User: This nanobody is designed against a SEL1-like repeat protein from an unclassified Acinetobacter. How does it sit?

Target: MNKKTILALCLSAVFLMACSSKEQREFKSALKIAQSGDATAQMKVGDLYLSGTGTEQNIEQSVHWYKAAADQGTTVAFAWLMTQAYQGNSHADQVIRKMQQDGNIFLAHWVLDLAKKNS

Starting design: QVQLVESGGGLVQPGGSLRLSCAASGSISSLFVVGWYRQAPGEQRESVASMFFNGITFYADSVKGRFTISRDNAKNTVALQMNSLKPEDTAVYYCHAAKFYGYDIESYWGQGTQVTVSS

Co-folded model of the target and the binder:
């Protein structure tokens, strides 16, 4: 490879490393807050996993963190999970089915609220 | 666009049974949720039973154990089996369906069928 080709590859790698490093720090910070039980941070981590921002894209981990927020009664997280399941996300579908099987009270309340808004 | 046509309403004695049926003009397997609402005179419309695209069902506490929602995807019908009917179940019953259009939920309603529970 000539010097121009090596330089172009190095510049691309440096740009990716710098962007990845900043996004990785932001992801790790959000993850720490999510692990402490903050539902908003849990949904943010879910979004970062879904988009692959600051971390490798991981659909299953995205659903895992949204489930954690939903398990705390976060209405937005239930809406997200059900919408994802409707759009073909099999991990979200499995989570919703399991939550119904387990008699999750927050899921039941969310469905009743949704029905009222649709009337 | 989905059109909904209800049948099966009527007059019944307390403790009796009725089966409501709702025929849909489109595939109900592709709808986000299908279900039944009811409205008594002077009251707001309330959810009775719902079935989501993935088969998850929900019932109002007042009808749980007495009412059963079901669907037949091949016939494009949704049914509500109503057992152990009480005067408090007297209402107009509406078939409902909802569909996702990207960010929007679009609701479709039947015209309603009267259920009267009286001795």
């Amino acid at each position: 490879m000539n010097k121009k080709t090596i330089l172009a590859l190095c510049l691309s790698a440096v740009f990716l490393m710098a962007c990845s490093s900043k996004e990785q720090r932001e992801f790790k910070s959000a993850l720490k807050i999510a692990q402490s039980g903050d539902a908003t941070a849990q949904m943010k981590v879910g979004d970062l996993y879904l988009s692959g921002t600051g971390t490798e894209q991981n659909i299953e981990q995205s659903v895992h963190w949204y489930k954690a927020a939903a398990d705390q009664g976060t209405t937005v997280a239930f809406a997200w999970l059900m919408t994802q399941a409707y759009q073909g996300n099999s991990h979200a579908d499995q989570v919703i089915r399991k939550m119904q099987q387990d008699g999750n009270i927050f899921l039941a309340h969310w469905v009743l609220d949704l029905a009222k808004k649709n009337s | 666009q989905v059109q909904l046509v209800e049948s099966g309403g009527g007059l019944v004695q307390p403790g009796g049974s009725l089966r409501l049926s709702c025929a849909a003009s489109g595939s109900i397997s592709s709808l986000f949720v299908v279900g039944w609402y009811r409205q008594a005179p002077g009251e707001q419309r309330e959810s009775v039973a719902s079935m989501f695209f993935n088969g998850i069902t929900f019932y109002a506490d007042s009808v749980k154990g007495r009412f059963t929602i079901s669907r037949d995807n091949a016939k494009n019908t949704v049914a509500l089996q109503m057992n152990s009917l009480k005067p408090e179940d007297t209402a107009v019953y509406y078939c409902h369906a909802a569909k996702f259009y990207g960010y929007d939920i679009e609701s479709y309603w039947g015209q309603g069928t009267q259920v009267t529970v009286s001795s």

Advisor: It lies against the target's helices. Numbering runs sequentially along each chain, without an antibody scheme. In CDR1, Ser30 and Phe32 meet target Tyr86. CDR2 spans a largely hydrophobic surface from target Met82 to Val111, while CDR3's Phe100 touches target Thr83 and Tyr86. All structures and binding changes here are computed, and none is confirmed by measurement.

User: What does Asn54→Asp/Ile56→Tyr do to the starting design?

Advisor: Predicted binding is far weaker, and no reliable pose emerges. Binder Asn54 hydrogen-bonds to target Asp93, so aspartate could bring like charges together. Tyrosine may also crowd the site Ile56 fills against target Ile96, Arg97 and Gln100. Either edit could be responsible.

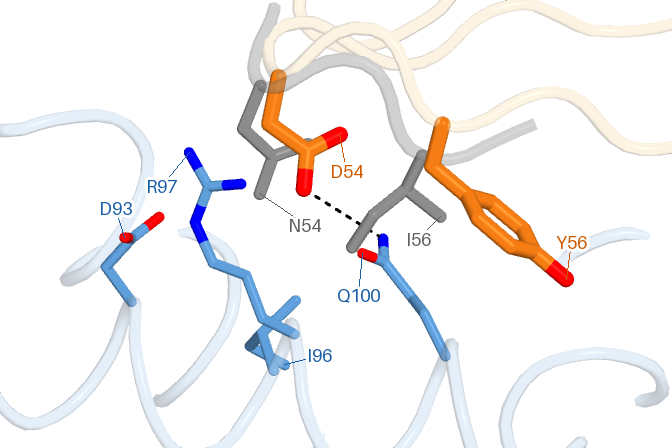
Asn54→Asp/Ile56→Tyr near target Asp93, Ile96, Arg97 and Gln100, with old side chains gray, new ones orange and target residues blue. Dashes in these pictures mark polar contacts in a single prediction; only those that persist from model to model count as bonds in the text.

User: And Phe52→Leu/Phe58→Val, in CDR2?

Advisor: Predicted binding is stronger, so this becomes the parent for the next round. Leu52 keeps target Met82 and Val111 but loses Trp110, while Val58 trades target Leu107 for Leu112. Binder Tyr37 and Ser47 also reach target Leu112, and binder His96 meets Ala115. Smaller side chains may let this face settle closer.

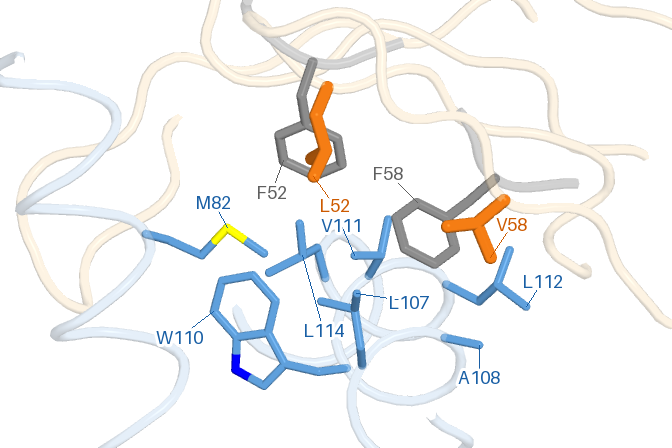
Phe52→Leu/Phe58→Val beside target Met82, Leu107, Trp110, Val111 and Leu112.

User: What about Val58→Phe/His96→Trp/Phe100→Gln?

Advisor: It scores above the parent, and all three edits carry forward. The restored Phe58 keeps valine's contacts and adds target Gln100 and Leu107. In CDR3, Trp96 extends to target Leu114, and the binder's Gln100 hydrogen-bonds to target Thr83, which phenylalanine's ring cannot do. The credit cannot be divided among them.

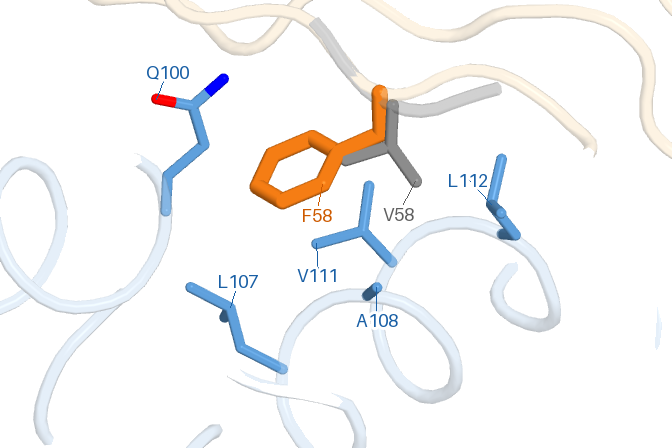
Val58→Phe among target Gln100, Leu107, Ala108, Val111 and Leu112.

User: How does Phe32→Asp/Phe53→Arg fare?

Advisor: It scores far below the parent, without a dependable pose. Binder Phe32 covers target Met82, Tyr86 and Trp110, and Phe53 rests on target Ala85 and Tyr86. Putting charges on these largely nonpolar surfaces probably costs both packing and favorable contact with water.

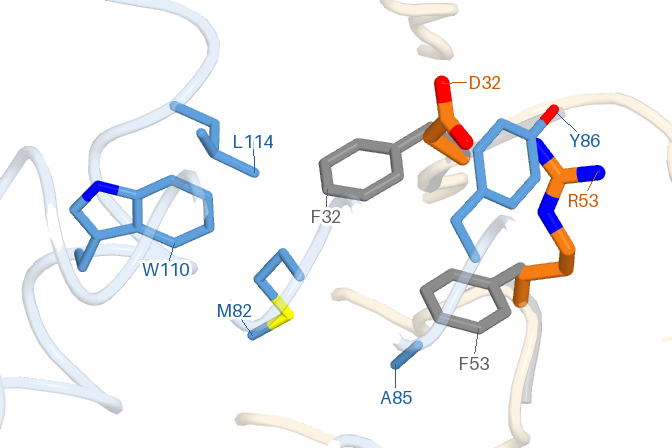
Phe32→Asp/Phe53→Arg laid onto the parent's pose, near target Met82, Ala85, Tyr86 and Trp110.

User: And Phe32→Asn/Asp104→Asn?

Advisor: Predicted binding is much weaker. Asn32 only grazes target Met82 and Tyr86, and binder Tyr37 and Ser47 each lose a hydrogen bond to the target's backbone, though binder Gln100 gains one. Binder position 104 has no lasting contact either way, so the missing ring is the likelier cause.

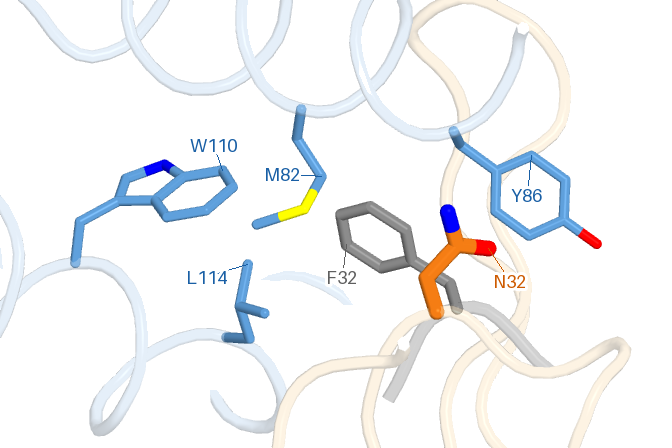
Phe32→Asn facing target Met82, Tyr86, Trp110 and Leu114.

User: What happens with Phe53→Trp/Tyr103→Trp?

Advisor: Predicted binding is essentially unchanged, and the parent stays. Trp53 adds target Met82 to its contacts, while Trp103 in CDR3 keeps target Ala79 and Trp80 and adds Val76. Both sites seem to have room for larger rings, but the extra contact brings no evident benefit.

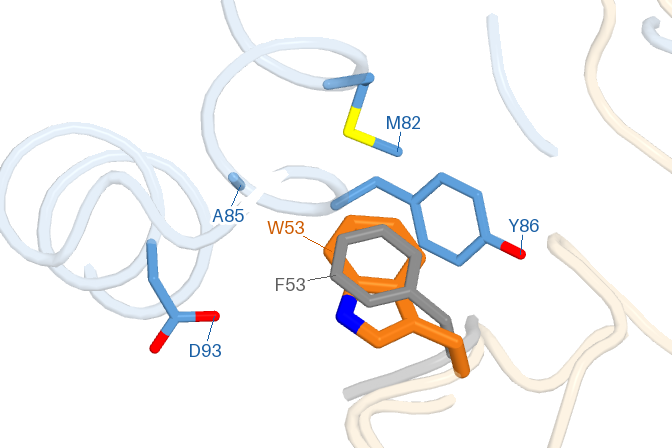
Phe53→Trp near target Met82, Ala85, Tyr86 and Asp93.

User: And Phe53→Trp/Ile56→Glu?

Advisor: That pair scores far below the parent. Trp53 makes the same contacts as in the previous round, which points toward Glu56. It forms a salt bridge with target Arg97 but loses target Ile96. The ion pair apparently fails to repay the cost of placing a charge beside a hydrophobic patch.

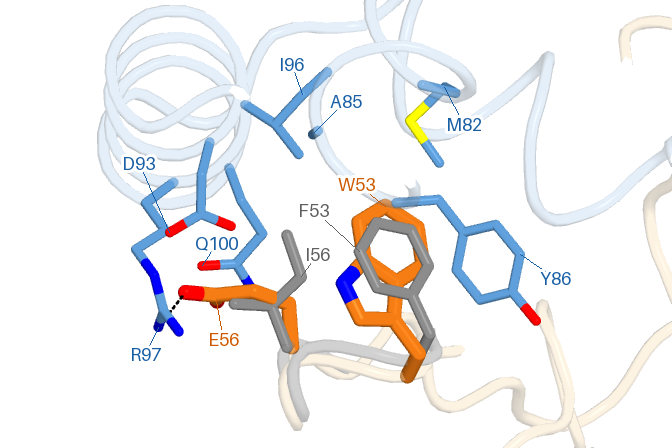
Phe53→Trp/Ile56→Glu with target Met82, Ala85, Tyr86, Ile96 and Arg97.

User: What does Ile56→Thr/Ser107→Asn do?

Advisor: It scores about level with the parent, which is retained. Thr56 also loses target Ile96, so that loss alone may not explain glutamate's result. In CDR3, Asn107 rests against target Ala115, which serine only brushes. The edits could be individually neutral or could offset each other.

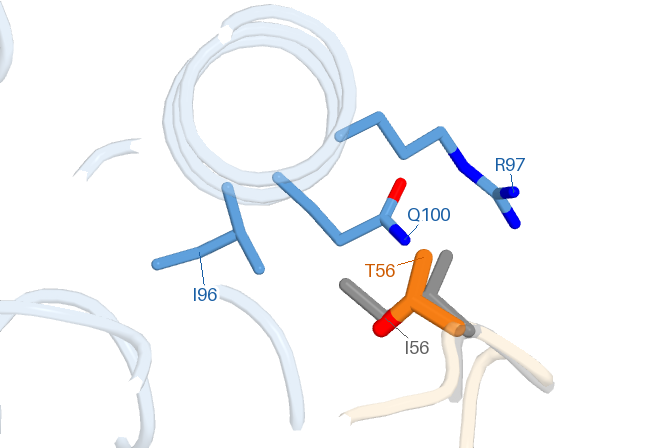
Ile56→Thr beside target Ile96, Arg97 and Gln100.

User: How about Tyr103→Thr/Ser107→Lys?

Advisor: Predicted binding becomes far weaker. Thr103 gives up the ring's contacts with target Ala79 and Trp80. Lys107 touches target Leu114 and hydrogen-bonds to its backbone, but binder Tyr37, Ser47 and Phe58 lose their contacts with target Leu112. The long lysine may disturb the seating, or the tyrosine may be missed.

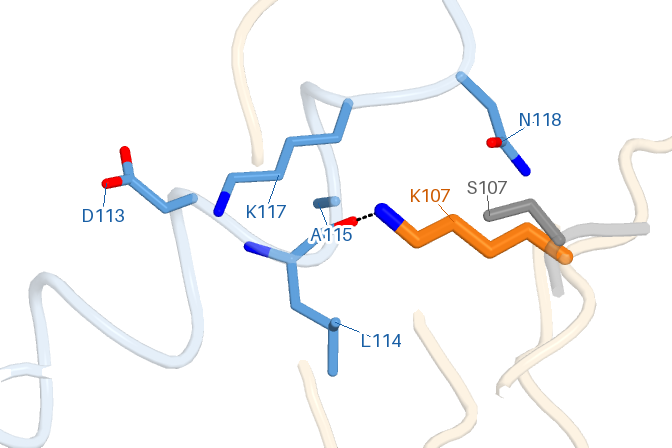
Ser107→Lys near target Asp113, Leu114, Ala115 and Asn118.

User: And Phe53→Tyr/Ile56→Thr?

Advisor: This scores below the parent. Tyr53 keeps its packing and adds hydrogen bonds to target Asp93 and the Ala85 backbone, while Thr56 now touches only target Gln100. The new bonds may merely replace bonds to water, leaving the thinner packing at binder position 56 uncompensated.

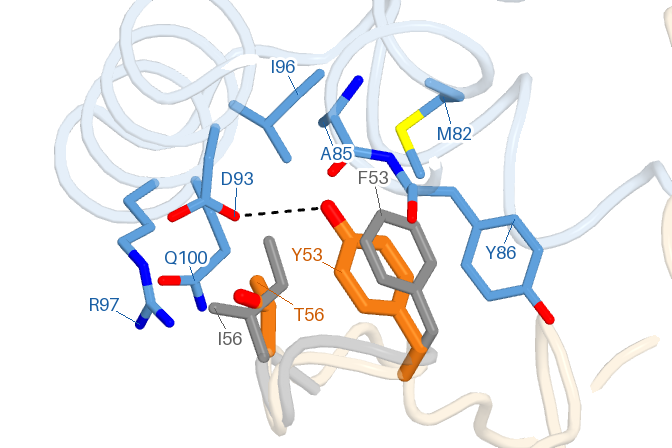
Phe53→Tyr/Ile56→Thr near target Ala85, Tyr86, Asp93 and Gln100.

User: What comes of Trp96→Asn/Asp104→His?

Advisor: Predicted binding is weaker. Binder Trp96 covers target Leu114 and Ala115, whereas asparagine hardly reaches Ala115, and binder Tyr37 loses its hydrogen bond to that alanine's backbone. His104 has no persistent target contact, so poorer packing at binder position 96 is the more plausible cause.

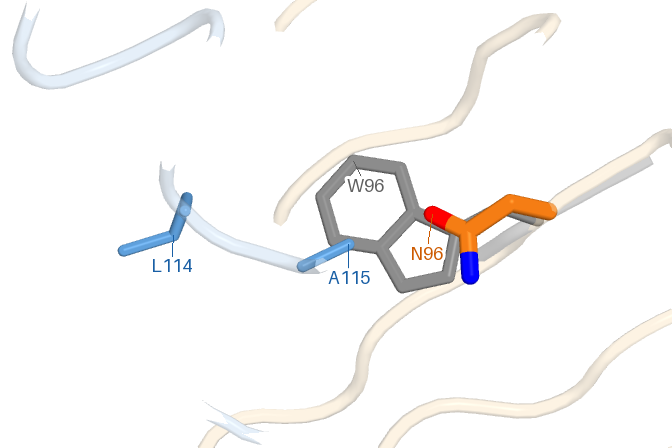
Trp96→Asn opposite target Leu114 and Ala115.

User: And Phe53→Glu/Tyr103→Phe?

Advisor: It scores far below the parent, and its pose is uncertain. Phe103 merely drops a hydroxyl from the ring lying against target Ala79 and Trp80. Glu53 is the stronger suspect, since it removes the ring from target Ala85 and Tyr86 and puts an acid near Asp93.

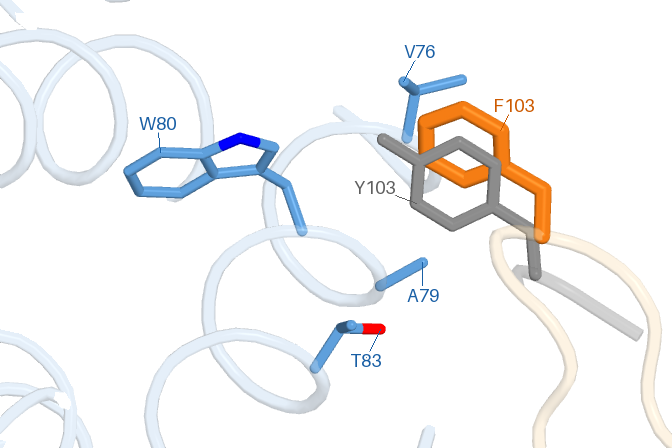
Tyr103→Phe near target Val76, Ala79, Trp80 and Thr83.

User: What about Ser30→Met/Phe58→Trp?

Advisor: Predicted binding is much weaker, with no trustworthy pose. Tryptophan may be too bulky for Phe58's site around target Leu107, Ala108 and Val111. Binder Ser30 bonds to target Tyr86 through its backbone, which methionine could also do, but that edit cannot be ruled out.

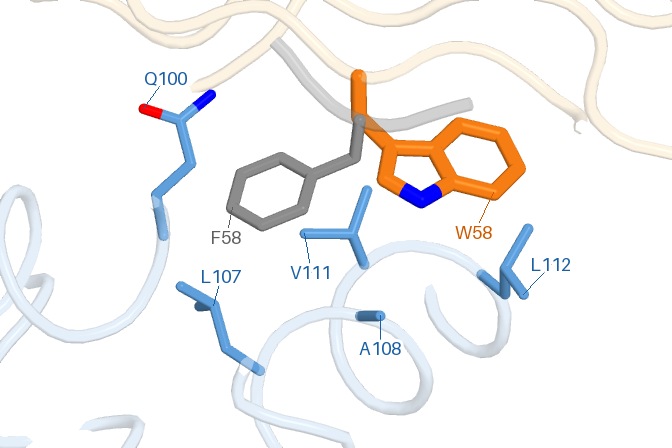
Phe58→Trp near target Gln100, Leu107, Ala108, Val111 and Leu112.

User: How does Ile56→Leu/Trp96→Thr do?

Advisor: Predicted binding is stronger, making this the new parent. Leu56 keeps all of isoleucine's partners, and Thr96 holds target Ala115 while releasing Leu114. Binder Val33 now meets target Val111, and Tyr37 exchanges its bond to the target's Ala115 backbone for bonds to those of Asp113 and Lys116. Threonine may allow closer seating while preserving packing that asparagine loses, though neither edit is tested alone.

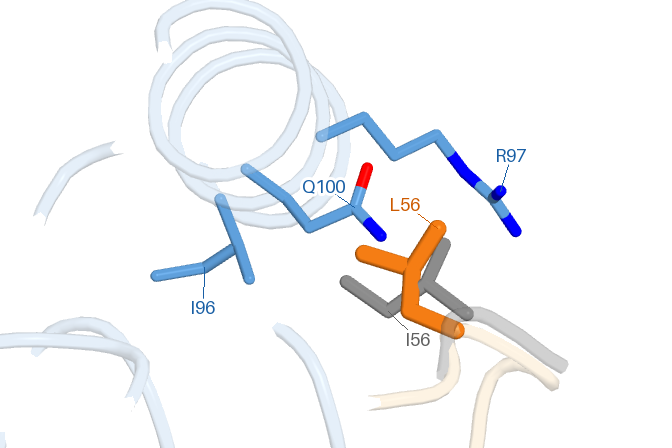
Ile56→Leu against target Ile96, Arg97 and Gln100.

User: And Leu31→Glu/Val34→Met/Ser107→Thr?

Advisor: That scores far below the parent. Binder Ser107 now hydrogen-bonds to the backbone of target Ala115, Asn118 and Ser119. Threonine loses that network, instead bonding to Asn118 and touching Leu114, and binder Ser47 loses its bond to target Leu112. Neither Glu31 nor Met34 holds a target contact, but they could alter the nanobody's shape.

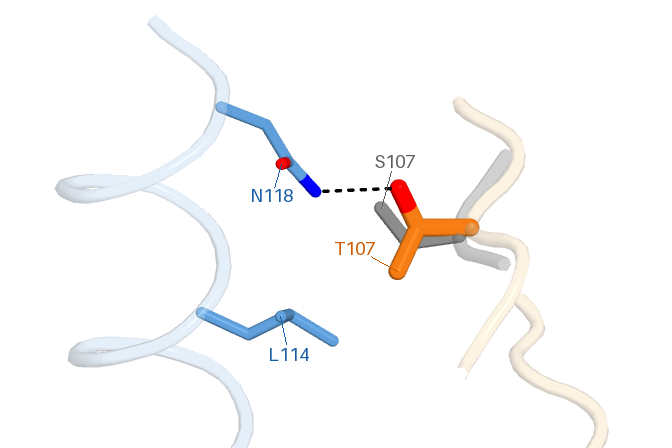
Ser107→Thr near target Leu114 and Asn118, with the parent laid onto the new pose.

User: What does Phe58→Ile/Ser107→Arg do?

Advisor: Predicted binding is far weaker. Ile58 loses target Gln100 and Leu107, and Arg107 touches target Leu114, Ala115 and Asn118 without serine's hydrogen bonds. Binder Val33, Tyr37 and Arg45 each lose a contact, although Tyr37 gains another. Valine makes the same contacts as Ile58 in an improved design, so arginine seems the likelier culprit.

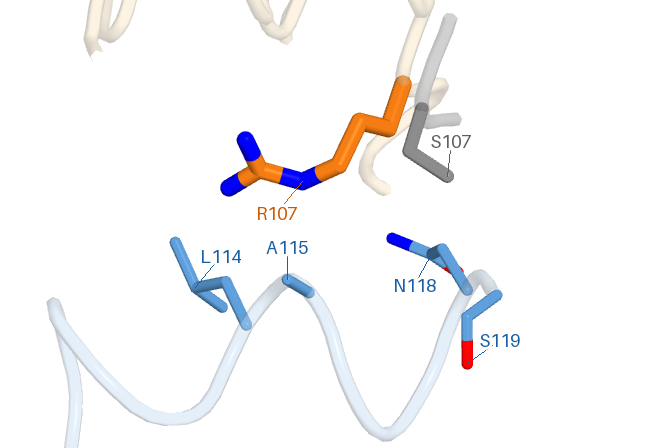
Ser107→Arg beside target Leu114, Ala115, Asn118 and Ser119.

User: Which design is best overall, and what does this target want?

Advisor: The best carries Phe52→Leu/Ile56→Leu/His96→Thr/Phe100→Gln relative to the start. Its predicted binding is far stronger, and its interface is modelled with confidence.

Final design: QVQLVESGGGLVQPGGSLRLSCAASGSISSLFVVGWYRQAPGEQRESVASMLFNGLTFYADSVKGRFTISRDNAKNTVALQMNSLKPEDTAVYYCTAAKQYGYDIESYWGQGTQVTVSS

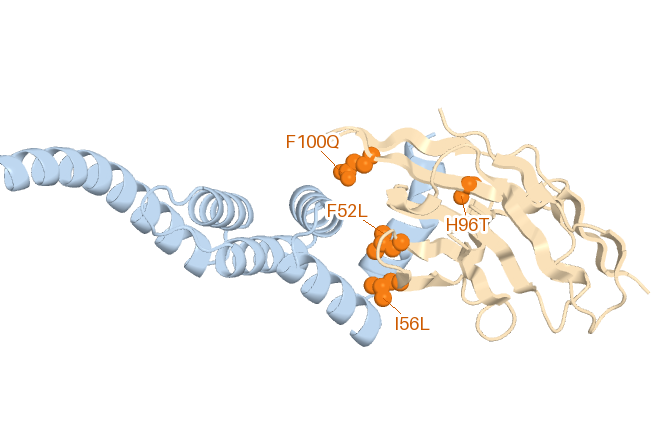
The final complex, with the target pale blue, the binder pale orange and side chains that differ from the start as orange spheres.

The predictions favor aromatic rings at binder positions 32 and 53, around target Met82, Ala85 and Tyr86, with Leu52 alongside. They favor a branched hydrophobic residue at binder 56 against target Ile96, and phenylalanine at binder 58 across target Leu107, Val111 and Leu112. Binder Asn54 and Gln100 supply neutral hydrogen-bonding partners for target Asp93 and Thr83.

Near the target's C-terminus, the favored arrangement has compact Thr96 and Ser107 on the binder, with framework Tyr37, Arg45 and Ser47 bonding to the target as well. Since the edits come in groups, these individual preferences are inferences.

The predictions argue against charges at binder 32, 53, 54 and 56, long basic side chains at 107, tryptophan at 58 and losing the ring at 32 or 103. An added salt bridge or hydrogen bond is not favored when it comes at the expense of the surrounding packing.